The target is the SH3 domain of myosin tail region-interacting protein MTI1 from Saccharomyces cerevisiae.

Target sequence: EVPFKVVAQFPYKSDYEDDLNFEKDQEIIVTSVEDAEWYFGEYQDSNGDVIEGIFPKSFVAVQGS

Starting nanobody, numbered sequentially along its chain: DVQLVESGGGLVQAGGSLRLSCAASGFTDDKYWDYWGRQAPGKGREWVSGINWDGSNIAYASSVKGRFTISRDNAKNTLYLQMNNLKPEDTALYYCARLVRDNGAREYWGQGTQVTVSS

This is the structural model for those sequences.
């Protein structure tokens, strides 16, 4: 099941250091399902850096349905 | 105790308008994300529109953009969804949700309010 791709439905902007922040429409690779409400994942930002963290499942949709 | 209560649903003709309300009570957090979702019979839940605590980020699903407007009245702690130019495919149970990020993350949901759009 992991890894799989999701697409952000809403921007997530959090001050928590473990969280992954993103804009709407960002493609994210989920690499771990943390619990019932949270994914852990990563994406490459516009600078080419891979950034990672946790984020809400409800703010993304699984791609390829 | 925290609570989200939706209202304003009903039966409306295609092309019509409705305004949904979501009254929030019992919350003490200063940073949160509110959103509307909907679920049509036999389908998964669909994210519709969201707004963060200070209104600096607002987003809409492409299927509703230009027709729906999310807003919030912080004095009343109430979230709104103005739905214009309604279509039969907008028929669904509409629910509001609030994501609260403290040291643990919690997502709270209302019971939903039914919107039915007839042709």
């Amino acid at each position: 099941e992991v890894p799989f791709k999701v697409v952000a439905q809403f921007p997530y902007k959090s001050d928590y250091e473990d969280d992954l922040n993103f804009e709407k429409d960002q493609e994210i690779i989920v690499t771990s399902v943390e619990d019932a409400e949270w994914y852990f994942g990563e994406y490459q930002d516009s600078n080419g850096d891979v950034i990672e963290g946790i984020f809400p499942k409800s703010f993304v949709a699984v791609q390829g349905s | 105790d925290v609570q989200l209560v939706e209202s304003g649903g009903g039966l409306v003709q295609a092309g019509g308008s409705l305004r949904l309300s979501c009254a929030a009570s019992g919350f003490t957090d200063d940073k949160y994300w509110d959103y509307w979702g909907r679920q049509a019979p036999g389908k998964g839940r669909e994210w519709v529109s969201g707004i963060n605590w200070d209104g600096s980020n607002i987003a809409y699903a492409s299927s509703v953009k230009g027709r729906f407007t999310i807003s919030r009245d912080n004095a009343k702690n109430t979230l709104y969804l103005q739905m214009n130019n309604l279509k039969p495919e907008d028929t669904a149970l509409y629910y509001c949700a609030r994501l609260v990020r403290d040291n643990g993350a919690r997502e709270y949901w209302g019971q939903g309010t039914q919107v039915t759009v007839s042709s």

All structures are computed, and the effects on binding are predictions that no experiment has tested.

The first mutant, with leucine in place of Trp33 in CDR1, is inferior by the score to the starting design, which serves as the template until a mutant surpasses it. The tryptophan lies against Phe10, Tyr12, Ser14 and Phe59 of the target, whereas the leucine mutant has no reliably predicted binding mode. Leucine remains hydrophobic but probably offers too little surface for this largely aromatic patch.

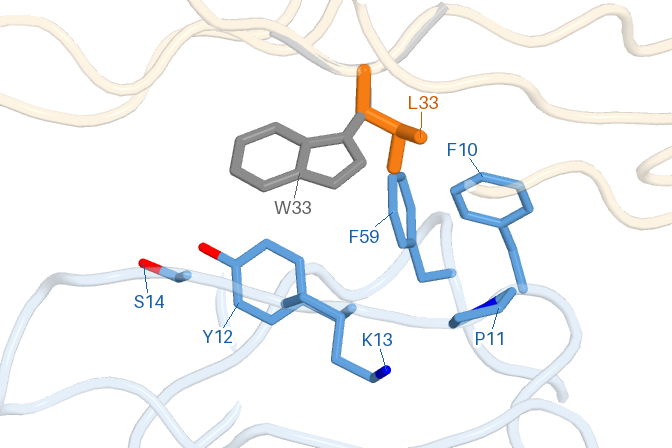
Leucine (orange) in place of Trp33 (gray), overlaid on the template's pose, with target residues including Phe10, Tyr12 and Phe59 in blue. Dashes in these pictures mark polar contacts in a single prediction; a bond that most other predictions lack is treated as absent in the text.

Lysine in place of Arg101, in CDR3, is also inferior. The arginine rests on the target's Tyr16 and Trp38 and forms a salt bridge with its Asp19; with lysine, the nanobody's placement becomes uncertain. Because the charge is retained, the result suggests that arginine's flat guanidinium group matters, being suited to both aromatic rings and a carboxylate.

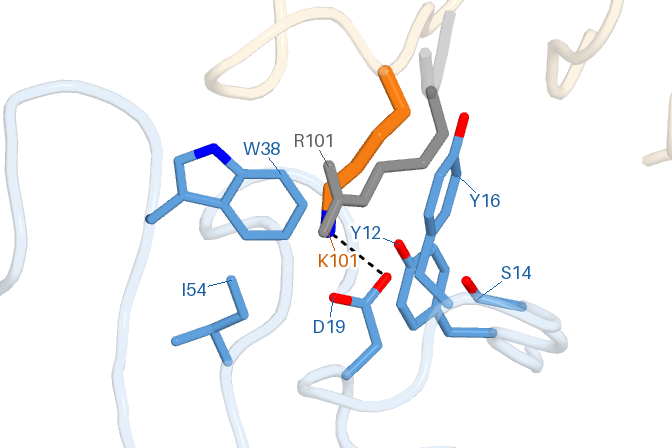
Lysine in place of Arg101, with target Tyr16, Asp19 and Trp38.

With asparagine in place of Arg101, the mutant is far inferior by the score. No dependable complex emerges. Short and neutral, asparagine cannot reproduce the salt bridge to target Asp19 and probably falls short of the neighboring rings as well.

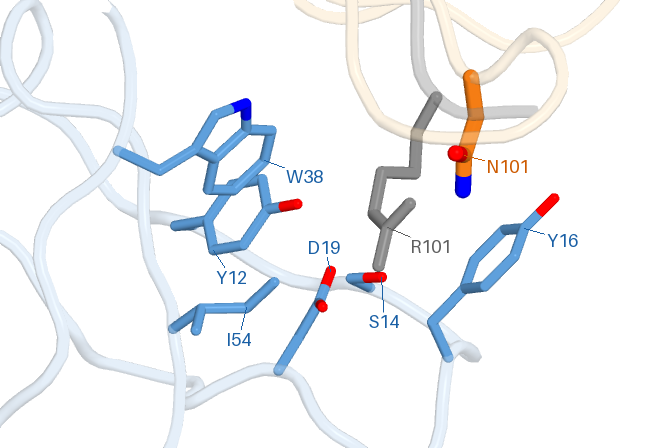
Asparagine in place of Arg101, overlaid on the template's pose near target Tyr16, Asp19 and Trp38.

Asparagine in place of Ala105, further along CDR3, gives an inferior mutant. Alanine's methyl group sits against target Trp38, and after the substitution the binder cannot be positioned with confidence. A larger, polar side chain may be hard to accommodate beside that ring.

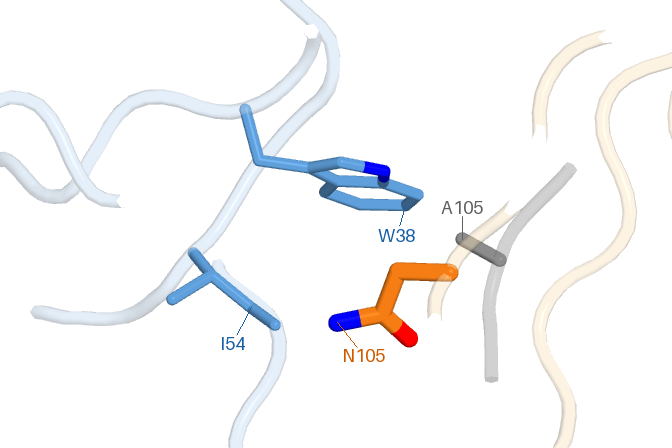
Asparagine in place of Ala105, with target Trp38 and Ile54.

Arginine in place of Trp33 is far inferior to the template. The packing against target Phe10, Tyr12, Ser14 and Phe59 gives way to an unresolved arrangement. Burying a charge among these rings is presumably costly, which would explain why arginine fares worse than leucine.

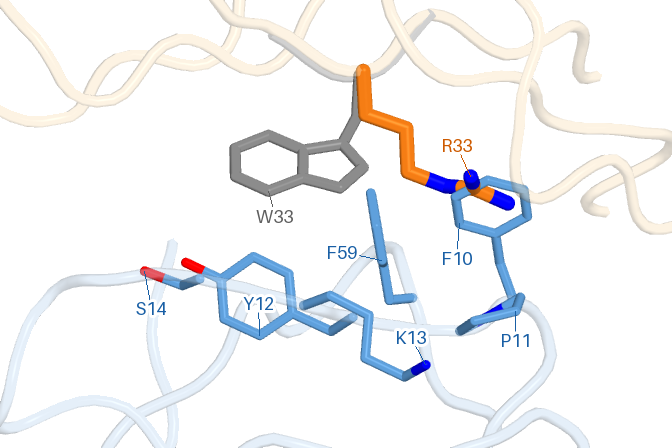
Arginine in place of Trp33, overlaid on the template's pose beside target Phe10, Tyr12, Ser14 and Phe59.

The score rates phenylalanine in place of Arg101 as far inferior. A phenyl ring could in principle take over arginine's packing with target Tyr16 and Trp38, but it cannot pair with Asp19, and the model finds no convincing orientation. Lysine is the least damaging of the three replacements, so both positive charge and shape appear to count.

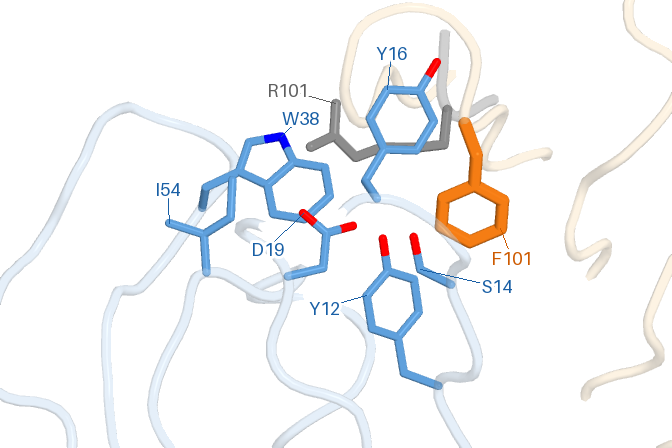
Phenylalanine in place of Arg101, overlaid on the template's pose with target Tyr16, Asp19 and Trp38.

Aspartate in place of Asn103, in CDR3, leaves the score essentially unchanged, and the template is retained. Either residue only grazes target Tyr16. A position so peripheral seems indifferent to an added charge on a side chain of similar size.

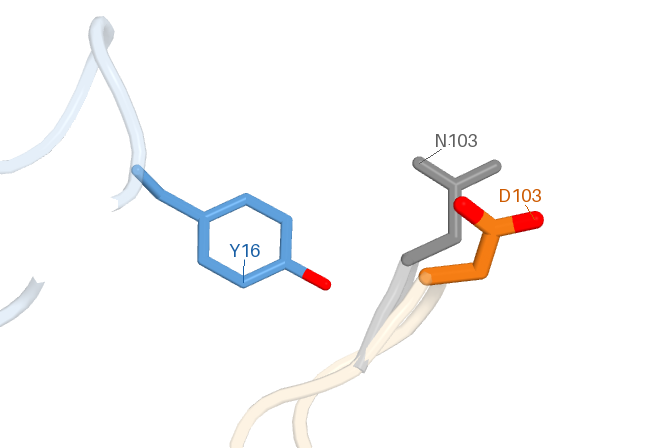
Aspartate in place of Asn103, with target Tyr16.

Glycine in place of Ala105 is superior by the score, and this mutant becomes the template. Where alanine presses against target Trp38, glycine makes only marginal contact with that residue and Glu37, so added packing does not account for the gain. Removing the methyl group may relieve crowding or let CDR3 adopt a more suitable backbone conformation; either reading agrees with the poorer result for the larger asparagine.

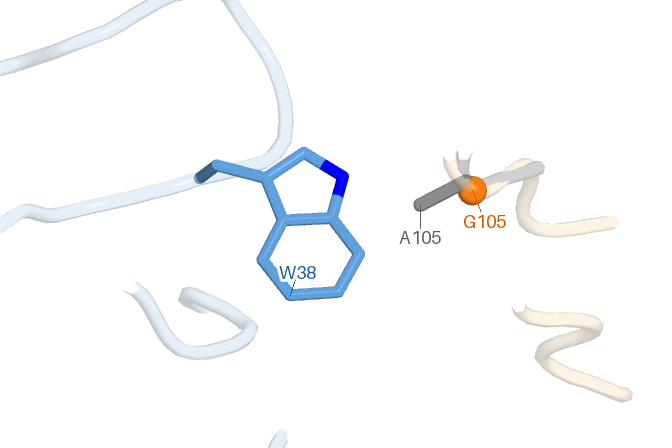
Glycine in place of Ala105, with target Trp38.

On the Gly105 template, isoleucine in place of Asp34 in CDR1 proves far inferior. The aspartate scarcely reaches target Phe10, yet the mutant lacks a trustworthy pose. Direct contacts do not explain this, although a branched hydrophobic residue might disturb the positioning of the binder's adjacent Trp33 and Tyr35.

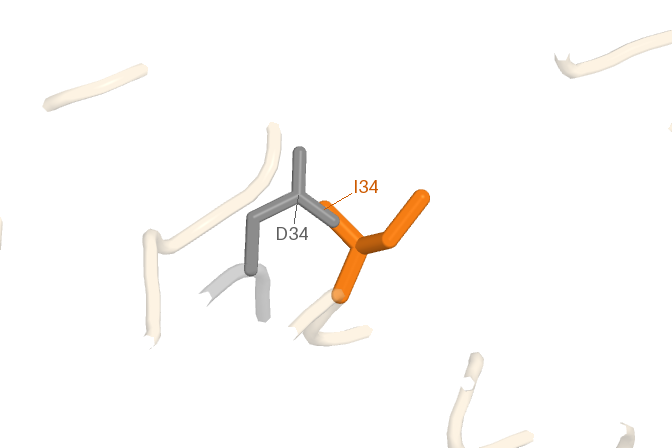
Isoleucine in place of Asp34, with no target residue near enough to be drawn.

Arginine in place of Trp33, now combined with Gly105, is again far inferior. In this template the tryptophan contacts target Phe10, Tyr12 and Phe59, and without it no binding mode is well supported. The change in CDR3 apparently cannot compensate for the missing indole.

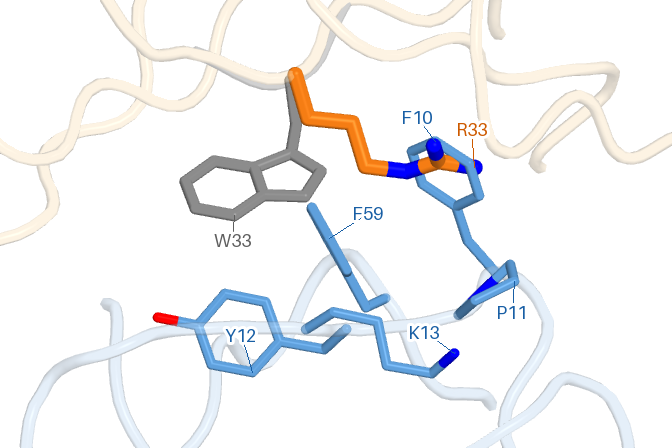
Arginine in place of Trp33, overlaid on the Gly105 template's pose with target Phe10, Tyr12 and Phe59.

The mutant with glycine in place of Arg106, in CDR3, is inferior by the score. Contact with target Glu37 is minimal before and after, leaving the cause unclear. Two consecutive glycines may make the loop too flexible, or a longer-range attraction to the glutamate may be lost.

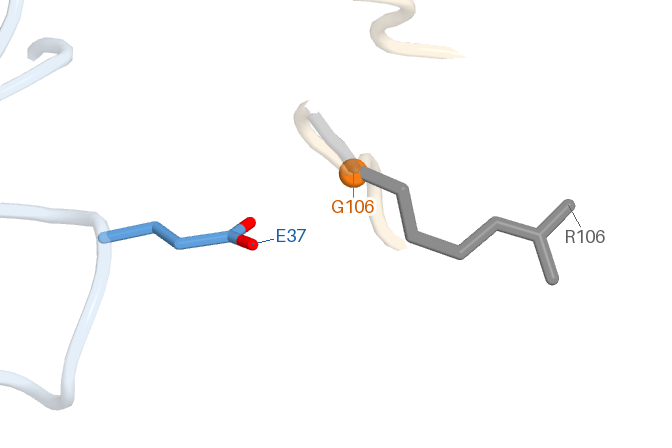
Glycine in place of Arg106, with target Glu37.

Tyrosine in place of Trp53, in CDR2, yields a far inferior mutant. The tryptophan merely brushes target Lys13, and the tyrosine holds no consistent contact. Elsewhere, binder Trp33 loses its packing against target Phe10 and gains Ser14, while binder Ala59 parts from target Lys24. Trp53 may therefore act indirectly, keeping other residues seated on the target.

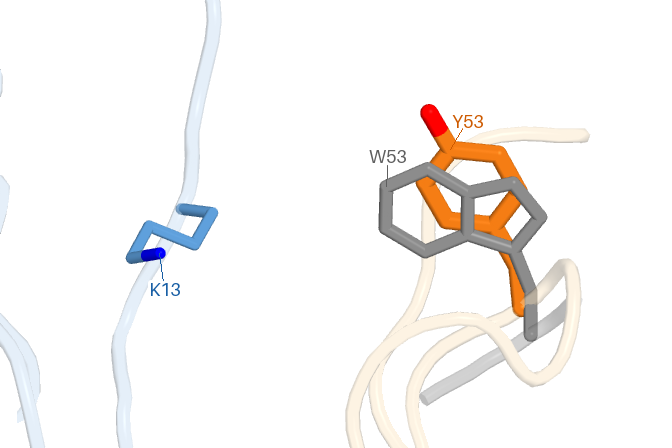
Tyrosine in place of Trp53, with target Lys13.

With aspartate in place of Asn57, also in CDR2, the mutant is superior and becomes the template, carrying Gly105 with it. The aspartate keeps asparagine's contact with target Pro11 and adds both packing and a salt bridge with target Lys13. It also approaches the like-charged Glu23 of the target, but the new ion pair seems to outweigh any repulsion.

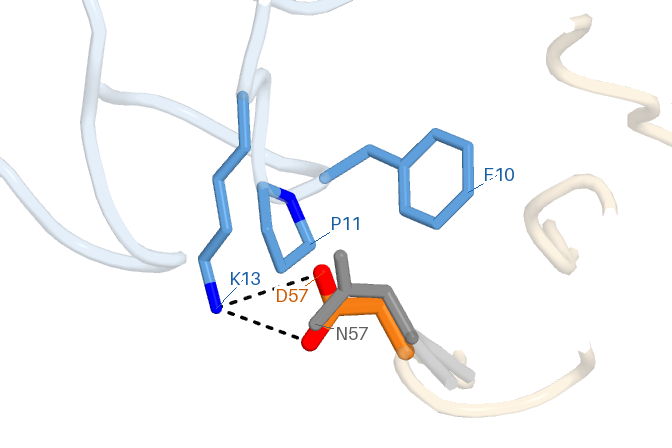
Aspartate in place of Asn57, with target Phe10, Pro11 and Lys13.

Against this template, asparagine in place of Lys31 in CDR1 is far inferior. The lysine's salt bridge to target Asp15 disappears, leaving only a glancing contact between the asparagine and target Tyr16. Binder Tyr35 also exchanges packing against target Ser58 for a hydrogen bond to it. Loss of the charge pair is the simplest explanation.

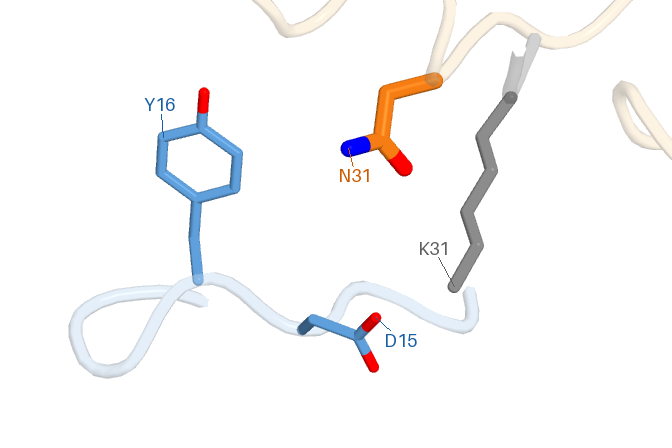
Asparagine in place of Lys31, with target Asp15 and Tyr16.

By the score, tyrosine in place of Trp33 is far inferior. It preserves the contacts with target Tyr12 and Phe59 and adds a hydrogen bond to the backbone of target Lys13, but gives up target Phe10, against which binder Asp57 now rests. Aromaticity alone thus seems insufficient, and the larger indole may be needed to span all three rings.

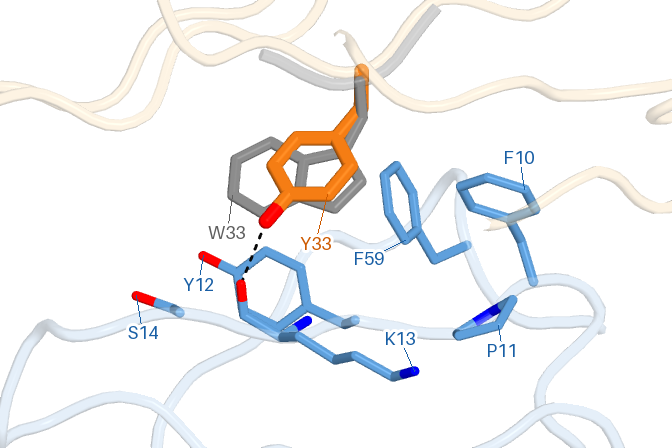
Tyrosine in place of Trp33, with target Phe10, Tyr12, Lys13 and Phe59.

Serine in place of Trp33 is likewise far inferior. Of tryptophan's three aromatic partners on the target, serine retains only Phe59, which in turn loses its packing with binder Tyr35. Binder Asp57 gains contact with target Phe10, and the backbone of binder Gly105 hydrogen-bonds to target Trp38, but these additions apparently cannot replace the lost nonpolar surface.

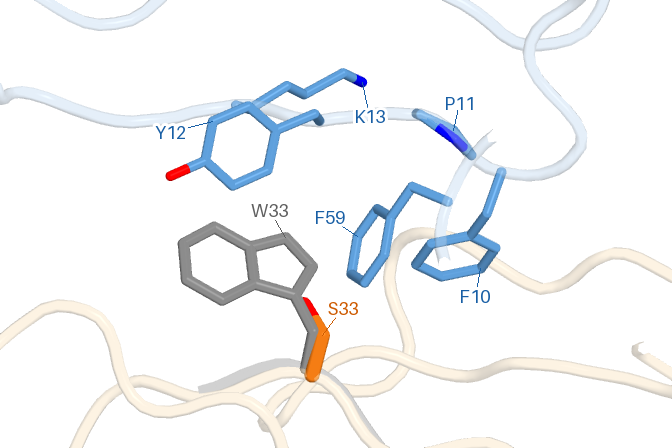
Serine in place of Trp33, with target Phe10, Tyr12 and Phe59.

The best design of the series has aspartate in place of Asn57 and glycine in place of Ala105. It is far superior to the starting design by the score, and its interface is predicted with confidence.

Final sequence: DVQLVESGGGLVQAGGSLRLSCAASGFTDDKYWDYWGRQAPGKGREWVSGINWDGSDIAYASSVKGRFTISRDNAKNTLYLQMNNLKPEDTALYYCARLVRDNGGREYWGQGTQVTVSS

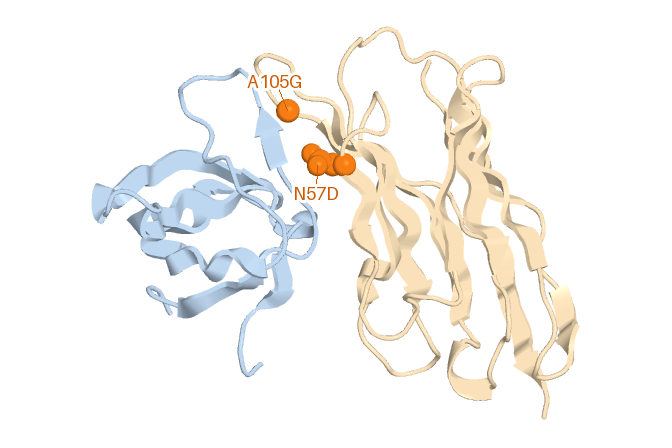
The final complex, with the target in pale blue, the binder in pale orange and the substituted positions 57 and 105 as orange spheres.

The predictions favor a binder that covers this target's aromatic residues and pairs with the charges around them. Binder position 33 calls for tryptophan, spanning target Phe10, Tyr12 and Phe59, and position 101 for arginine, engaging target Tyr16, Trp38 and Asp19. A positive side chain at 31 complements target Asp15, a negative one at 57 complements target Lys13, and glycine is preferred at 105 beside target Trp38.

Further modeled contacts, not probed by substitution, join binder Tyr35 and Leu99 to the region around target Phe59, framework Trp47 and CDR2 Ala59 to target Phe10, binder Glu107 to target Ser58, and the backbone of binder Asp102 to target Tyr16.

In the binder, the predictions argue against even conservative replacements of Trp33 or Arg101, against neutralizing Lys31, and against added bulk at 105. They also favor retaining Asp34, Trp53 and Arg106: although position 103 tolerates aspartate, sparse contact with the target does not by itself make a residue free to vary.